# Antibody edits against ribosomal protein bL12c

The target was bL12c, a protein of the large ribosomal subunit; the sequence used may cover only one domain. Its site combined helices, strands and loops, with charged side chains interspersed among nonpolar ones. The binder was an antibody Fv.

Target sequence: MNTKITNIIEDLKSLTLLEAAELIKQIEETFDVDASITSQSQAIVMPTAVDNSNKNEIEEKTEFDIILEEVPAAKKIAILKVVRSITGLGLKEAKALVESAPKMIKDNTNKENSEEIKQQLEEAGAKVSIK

Starting antibody: VH: QVQLQQSRAELARPGASVKMSCKASGYNSTKLLIQWVKQRPGQALEWIGYILTHKGITKNNQKFKDKATLTADKSSSTAYMQLSSLTSDDSAVYYCARSRFLGLYWGQGTTLTVSS VL: DIVLTQSPAILSVTPGDSVSLSCRASQSIGKLLHWYQQRSHESPRLLITYASKLESGIPSRFSGNGSGTDFTLNINSVETEDFGMYFCQQDYTLPYTFGGGTKLEIK

Predicted structure:
């Protein structure tokens, strides 16, 4: 029986507007380690994150942006297919985005998703940066 | 929350140059796409260009290629726009804006008055 | 360059009225059309992206629709805080361009 963890959860119940959502999110992450932004890399670091910073770390980790920096002409079609999948844009819109590089293609994502997207784009031949 | 703080209003003489700043603050702000827009009363907003602050890569509206020069200082998270060979037509409010995937979040603007 | 033509230039209304503002593009831009509000002495504020996606924190009385060349911003039951300028913007192709704006003013 872990009284400190129980007390932390109970204290979080008294939180204001957004804090109720954070409480539910925190409980889900504590018991359901397969949550997207909390993939087990975060859980592996978690001894510190269990402290109080769980909610703060989650907020900090959702601020990744992905910029398509360079699209070589020979790789344009392959990159376009990946960009369409990532952005959900129509074909002509995605083509216009690719032709306007450097261009932001995703904002407000977590670290794991940003690295996955970067890898897909780099495998297709693009030059990508993560913010 | 990310904020853009633009430099204060400028008063300049025809033929001079001015350099305006746009400082990003908040979370990690070292890799931004910063856009610049000109607003004159009674006219449409005009897109000047944007800069990828980390690498200094720019895209410029051809209309402004001899007027505006975009630079950035990654270490201070600050973008700059220099306007050269000023004329009264350059009197305007100039905005910097942070690119989203779609759309822009705007700074507060810098007023430039060019007066002989 | 893609020209965005906004109409009407001025729209005079009473609070509580519902209005539609038009933005027409000189060529198809898909849905890559965004709407901004600019109140007097303020910087522009993003309202709607991708023709119809309402930005977080924007009241639900704002909505947008359109695709291709014809786009509409709707304001259902105008409130006193809504008066000001409204601009459309395309980011389909460089150079990016803005519409001339519609001034929403109290009758």
């Amino acid at each position: 029986m872990n009284t400190k963890i129980t007390n932390i959860i109970e204290d979080l119940k008294s939180l204001t507007l957004l804090e109720a959502a954070e409480l539910i999110k925190q409980i889900e992450e504590t018991f359901d380690v397969d949550a997207s932004i909390t993939s087990q890399s975060q859980a592996i670091v978690m001894p510190t994150a269990v402290d109080n910073s769980n909610k703060n770390e989650i907020e900090e980790k959702t601020e990744f942006d992905i910029i398509l920096e360079e699209v070589p002409a020979a790789k344009k079609i392959a990159i376009l297919k990946v960009v369409r999948s990532i952005t959900g844009l129509g074909l002509k819109e995605a083509k216009a985005l690719v032709e306007s590089a450097p261009k932001m293609i995703k904002d407000n994502t977590n670290k794991e998703n940003s690295e996955e997207i970067k890898q897909q784009l780099e495998e297709a031949g693009a030059k990508v940066s993560i913010k | 929350q990310v904020q853009l703080q633009q430099s204060r209003a400028e008063l300049a003489r025809p033929g001079a140059s001015v350099k305006m700043s746009c400082k990003a603050s908040g979370y990690n702000s070292t890799k931004l796409l910063i856009q610049w827009v000109k607003q004159r009363p009674g006219q449409a907003l005009e897109w000047i260009g944007y800069i990828l602050t980390h690498k200094g890569i720019t895209k410029n509206n051809q209309k402004f290629k001899d007027k505006a020069t975009l630079t950035a200082d990654k270490s201070s998270s600050t973008a700059y726009m220099q306007l050269s060979s000023l004329t009264s037509d350059d009197s305007a409010v100039y905005y910097c804006a942070r690119s989203r995937f779609l759309g822009l979040y705007w700074g507060q603007g810098t007023t430039l008055t060019v007066s002989s | 360059d893609i020209v965005l033509t906004q109409s009407p230039a001025i729209l005079s209304v009473t609070p509580g009225d519902s209005v539609s503002l038009s933005c027409r593009a000189s060529q198809s831009i898909g849905k890559l059309l965004h709407w901004y509000q600019q109140r007097s002495h303020e910087s522009p504020r993003l309202l709607i992206t991708y023709a119809s996606k309402l930005e977080s924190g924007i009241p639900s009385r704002f909505s947008g629709n359109g695709s291709g060349t014809d786009f509409t911003l709707n304001i259902n039951s105008v409130e006193t805080e809504d008066f000001g300028m409204y601009f459309c913007q395309q980011d389909y192709t460089l150079p990016y361009t803005f519409g001339g704006g519609t001034k929403l003013e109290i009758k």

All structures and binding changes came from computer prediction rather than experiment. Each variant was made from, and compared with, the best design up to that point, called the parent. Numbering is sequential along each chain rather than by an antibody scheme. Antibody residues are labelled heavy or light, and unlabelled residues belong to the target.

## Heavy Arg98Ser

Heavy Arg98Ser sent computed binding sharply down, and the parent was kept. In CDR-H3, the arginine had sat near Lys131, a potentially repulsive pairing. Serine removed that charge, but the complex could no longer be modelled with confidence. So short a side chain may have left the loop poorly supported.

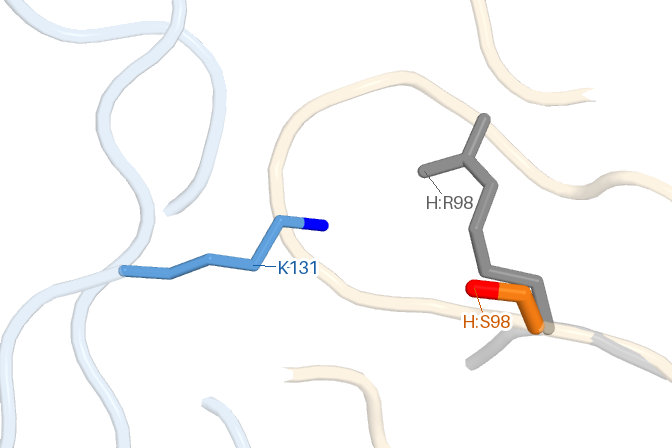
Heavy Arg98Ser near Lys131, with the variant laid onto the earlier pose, the old side chain gray, the new one orange and the target blue. Each close-up shows one of several predicted models, with close polar atoms joined by dashes; the description keeps to bonds found in a majority of the models.

## Heavy Leu52Tyr

Predicted affinity was higher with heavy Leu52Tyr, which became the parent. The CDR-H2 leucine had rested against Ile67, Glu69 and Pro102. Tyrosine kept that packing and added a hydrogen bond to Glu69, suggesting that a ring with a polar tip suited this mixed surface. Elsewhere, heavy Lys59 bonded to the Ala101 backbone and light Tyr92 reached Lys92, while light Asp91 lost its salt bridge with Lys103.

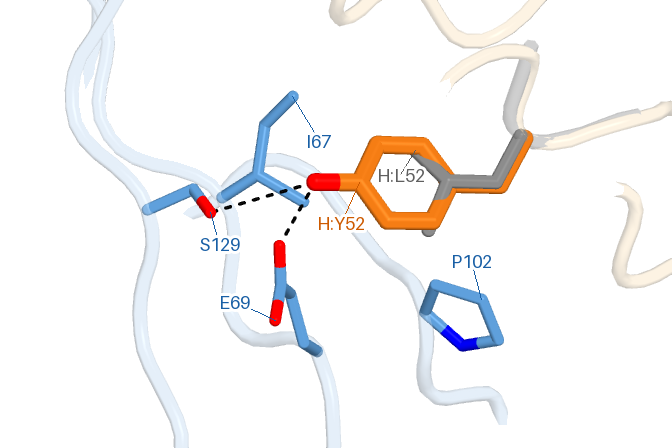
Heavy Leu52Tyr with Ile67, Glu69, Pro102 and Ser129, the old binder laid onto the new pose.

## Light Tyr50Lys

The calculation strongly disfavored light Tyr50Lys, and it was dropped. The CDR-L2 tyrosine had packed against Leu89 and Glu93 and hydrogen-bonded to the latter. Lysine formed no salt bridge with that glutamate and only grazed Thr87, Gly88 and Leu89, while heavy Leu32 lost its packing on Lys131. A complementary charge was apparently no substitute for the ring.

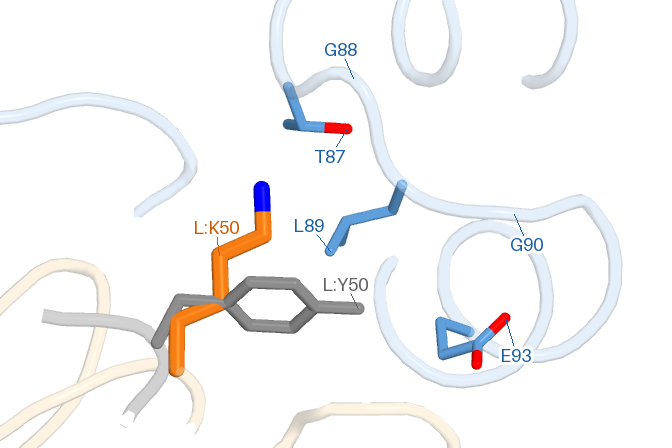
Light Tyr50Lys beside Thr87, Leu89 and Glu93.

## Heavy Arg98Gln

Computed binding went up with heavy Arg98Gln, and the edit was carried forward. Glutamine removed this position's positive charge near Lys131 and made only faint contact. The pose shifted: heavy Arg100 gained a salt bridge with Asp65, though it also approached Lys131, and light Asp91 regained Lys103. Heavy Leu32 lost its packing on Lys131. Given the serine result, neutrality probably helped only with enough side chain left to support the loop.

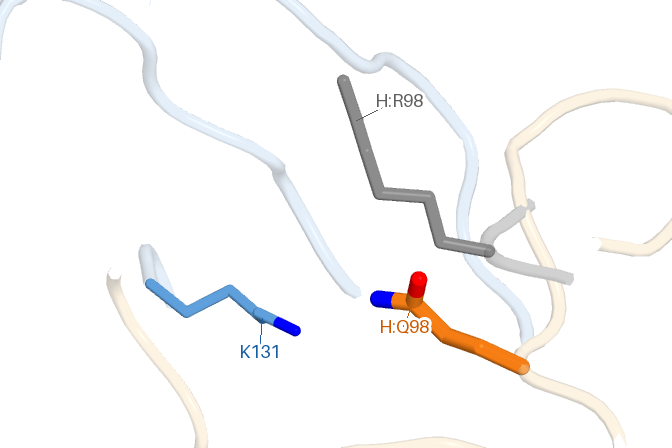
Heavy Arg98Gln next to Lys131.

## Heavy Tyr52Met

Heavy Tyr52Met was far inferior by the score and was discarded. Methionine still lay against Glu69 and Pro102 but gave up Ile67 and the hydrogen bond to Glu69. In the shifted pose, heavy Leu32, heavy Leu33 and heavy Tyr50 found extra packing, which evidently did not compensate.

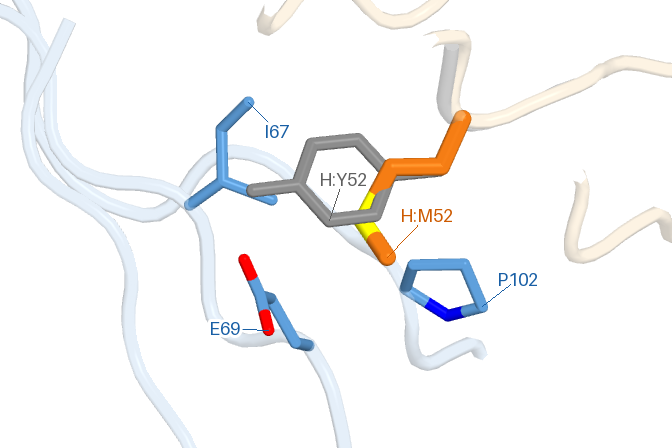
Heavy Tyr52Met with Ile67, Glu69 and Pro102, the old binder laid onto the new pose.

## Light Ser56Arg

Light Ser56Arg left predicted affinity about the same, so the parent stayed. This CDR-L2 serine had no consistent target contact. The pose moved, but arginine merely brushed Glu63, without forming a salt bridge.

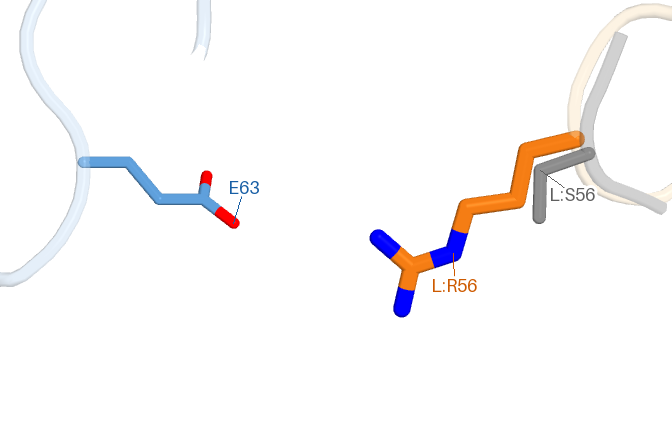
Light Ser56Arg near Glu63, the old binder laid onto the new pose.

## Heavy Tyr105Met

Computed binding was essentially unchanged by heavy Tyr105Met, which was not kept. Although the pose shifted, neither side chain at this CDR-H3 position touched the target steadily, which probably explained the indifference.

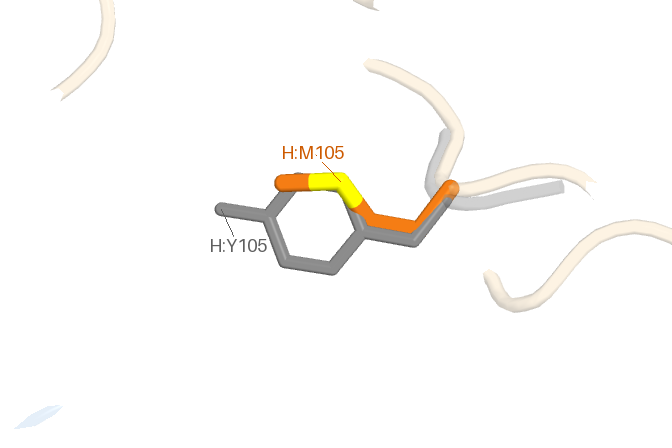
Heavy Tyr105Met, the old binder laid onto the new pose, with no target residue close enough to draw.

## Heavy Leu32Asp

Heavy Leu32Asp was computed to be highly unfavorable and was set aside. The CDR-H1 leucine had only skimmed Lys131, whereas aspartate formed a salt bridge with it, and heavy Arg100 no longer sat near that lysine. However, the pose shifted and light Tyr50 lost its hydrogen bond to Glu93. The local gain may have come at the expense of the wider fit.

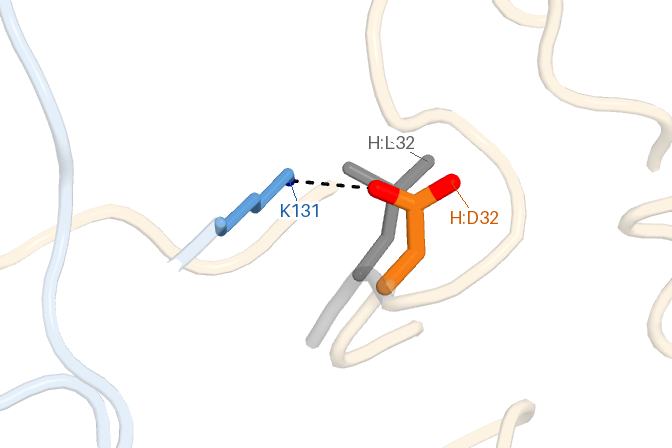
Heavy Leu32Asp beside Lys131.

## Heavy Ile57Leu

The calculation showed no real preference for heavy Ile57Leu, and isoleucine was retained. Both side chains packed against Pro102 from CDR-H2, despite a shift in pose. Either aliphatic shape seemed adequate for covering the proline.

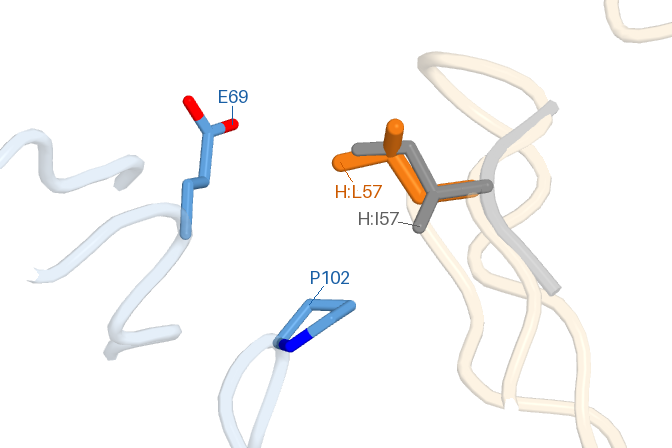
Heavy Ile57Leu with Glu69 and Pro102.

## Heavy Tyr52Gly and light Tyr50Pro

Predicted affinity was much lower with heavy Tyr52Gly and light Tyr50Pro together, and neither was kept. The tyrosines had supplied packing and hydrogen bonds at Glu69 and Glu93, respectively. Glycine and proline could offer neither ring nor hydroxyl, and no reliable pose emerged. The loss could not be apportioned between the edits.

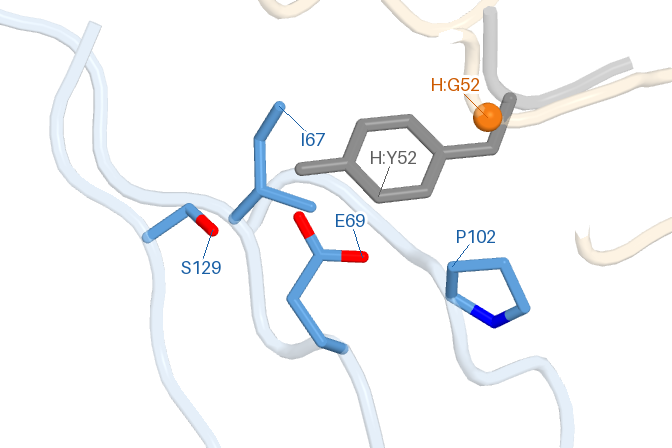
Heavy Tyr52Gly with Ile67, Glu69, Pro102 and Ser129.

## Heavy Phe101Tyr and light Tyr92Thr

Computed binding went down when heavy Phe101Tyr was paired with light Tyr92Thr, leaving the parent in place. In CDR-H3, tyrosine kept the phenylalanine's contacts with Thr87 and Met104 through Asp107 but lost Leu89 and Leu97. In CDR-L3, threonine gave up packing on Lys92 and scarcely reached Ala96. A hydroxyl facing leucines, the missing light-chain ring, or both could have been responsible.

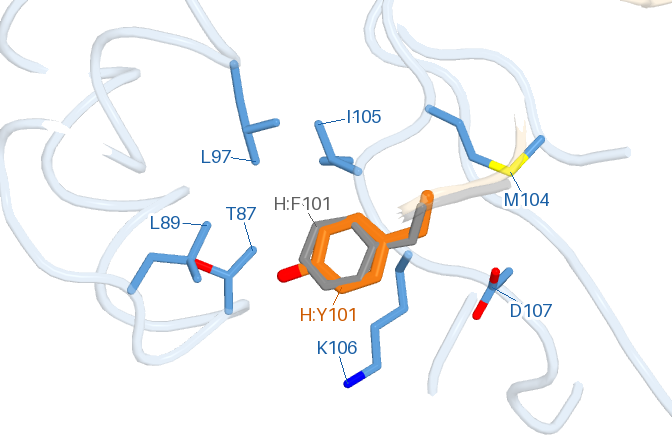
Heavy Phe101Tyr among Thr87, Leu89, Leu97 and Met104 through Asp107.

## Light Lys31Met and light Leu32Arg

The pair of light Lys31Met and light Leu32Arg was heavily disfavored by the calculation and abandoned. These CDR-L1 positions had held Glu93 through a backbone hydrogen bond and packing, respectively. Methionine made no lasting contact, and arginine landed near the like-charged Lys103. As the pose shifted, heavy Asn28 lost packing on Lys131, heavy Phe101 on Thr87, and light Tyr50 on Leu89. Repulsion was a plausible contributor, but neither edit was tried alone.

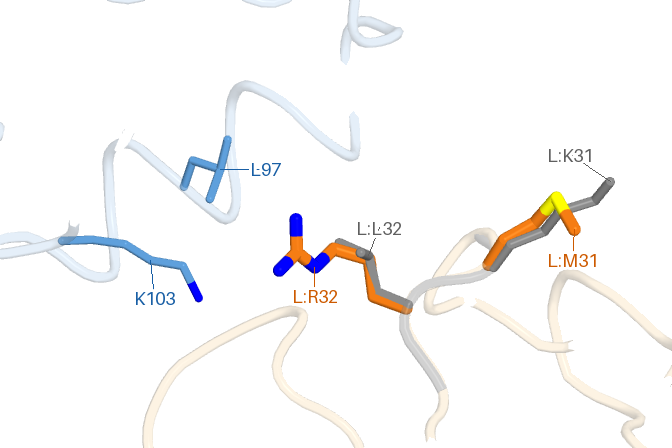
Light Leu32Arg and light Lys31Met with Leu97 and Lys103, the old binder laid onto the new pose.

## Heavy Tyr105Trp and light Asp91Tyr

Combining heavy Tyr105Trp with light Asp91Tyr gave a variant inferior by the score, so the parent stood. Heavy position 105 remained without steady target contact. In CDR-L3, tyrosine replaced the aspartate's salt bridge to Lys103 with simple packing. That lost charge pair was the likelier cause, although an indirect effect of the bulky tryptophan could not be excluded.

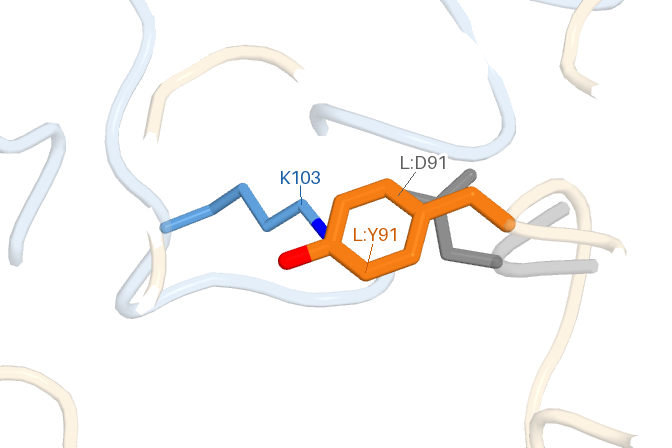
Light Asp91Tyr beside Lys103.

## Light Tyr96Val

With light Tyr96Val, computed binding fell steeply, and the tyrosine was kept. From CDR-L3 it had hydrogen-bonded to Lys103. Valine, short and nonpolar, made no stable target contact, and the pose shifted.

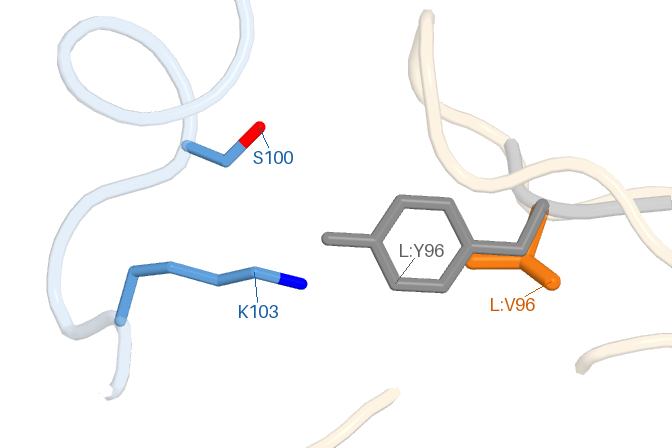
Light Tyr96Val with Ser100 and Lys103.

## Light Tyr96Leu

Light Tyr96Leu was computed to be very unfavorable and was not adopted. Leucine was longer than valine but likewise lost the bond to Lys103 without finding another contact. Together, these variants suggested that the position needed tyrosine's reach and hydroxyl rather than just nonpolar bulk.

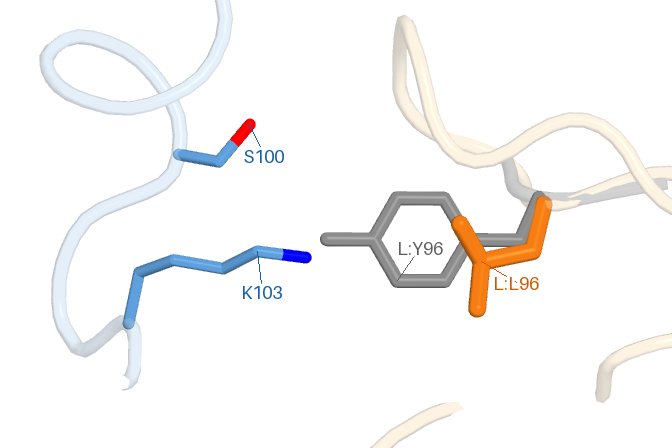
Light Tyr96Leu with Ser100 and Lys103.

## Heavy Tyr52Leu

Heavy Tyr52Leu, a return to the starting residue, gave far lower predicted affinity, so tyrosine remained. Leucine preserved packing on Ile67, Glu69 and Pro102 but could not hydrogen-bond to Glu69. In the shifted pose, heavy His54 bonded to that glutamate instead, and heavy Leu32 and heavy Tyr50 gained packing, while heavy Lys59 lost its bond to Ala101. As with methionine, substitute contacts seemed unable to match the tyrosine's own.

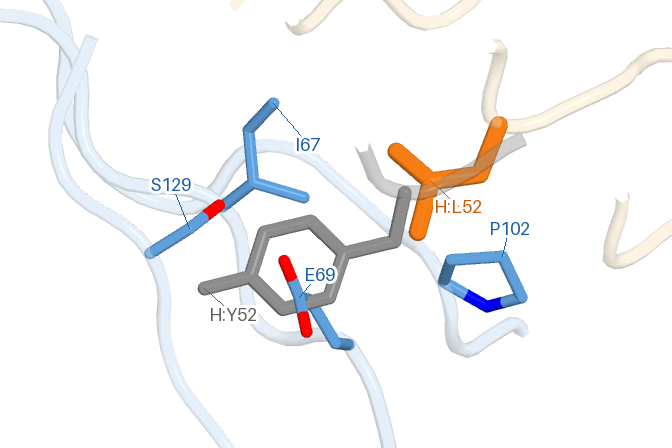
Heavy Tyr52Leu with Ile67, Glu69, Pro102 and Ser129.

## Heavy Thr30Ile and light Tyr92Phe

The calculation favored heavy Thr30Ile together with light Tyr92Phe, and both were carried forward. In CDR-H1, threonine had hardly touched Lys131, whereas the isoleucine's backbone hydrogen-bonded to it. In CDR-L3, phenylalanine kept the packing on Lys92 and Ala96 and extended it to Glu93. Either change, or both, could have produced the gain.

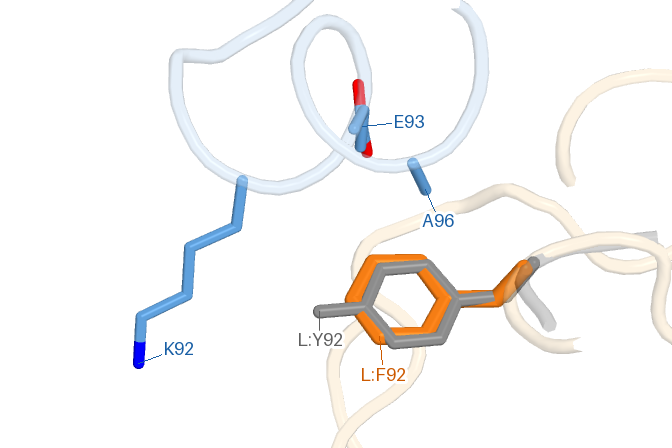
Light Tyr92Phe against Lys92, Glu93 and Ala96.

## The final design

The best design overall carried heavy Thr30Ile, heavy Leu52Tyr, heavy Arg98Gln and light Tyr92Phe. It was far superior to the start by the score, and its interface was predicted with confidence.

Final antibody: VH: QVQLQQSRAELARPGASVKMSCKASGYNSIKLLIQWVKQRPGQALEWIGYIYTHKGITKNNQKFKDKATLTADKSSSTAYMQLSSLTSDDSAVYYCAQSRFLGLYWGQGTTLTVSS VL: DIVLTQSPAILSVTPGDSVSLSCRASQSIGKLLHWYQQRSHESPRLLITYASKLESGIPSRFSGNGSGTDFTLNINSVETEDFGMYFCQQDFTLPYTFGGGTKLEIK

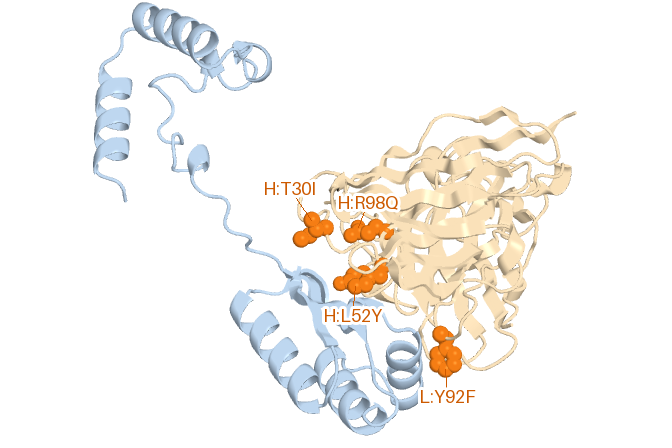
The final complex, with the target pale blue, the binder pale orange and side chains that differ from the start as orange spheres.

## What the target wanted from a binder

The predictions favored tyrosines that could hydrogen-bond to charged target residues: heavy Tyr52 at Glu69, light Tyr50 at Glu93 and light Tyr96 at Lys103. Every replacement tried for them lowered computed binding sharply.

Phenylalanine appeared to suit heavy 101, against Leu89, Leu97 and Met104, and light 92, against Lys92 and Ala96, though both were edited only in pairs. Pro102 accepted isoleucine or leucine at heavy 57. The modelled salt bridges joined light Asp91 to Lys103, heavy Lys55 to Glu69, and heavy Arg100 to Asp65 and Asp107. Near Lys131, which CDR-H1 held through heavy Asn28, heavy Ile30 and heavy Lys31, the calculation preferred neutral glutamine at heavy 98 to arginine or tiny serine.

Charges that merely looked complementary were best avoided: lysine at light 50 and aspartate at heavy 32 both cut predicted affinity. So did the paired edits that put arginine near Lys103 or removed its aspartate partner. Edits at light 56 and heavy 105, outside the main interface, brought no predicted gain.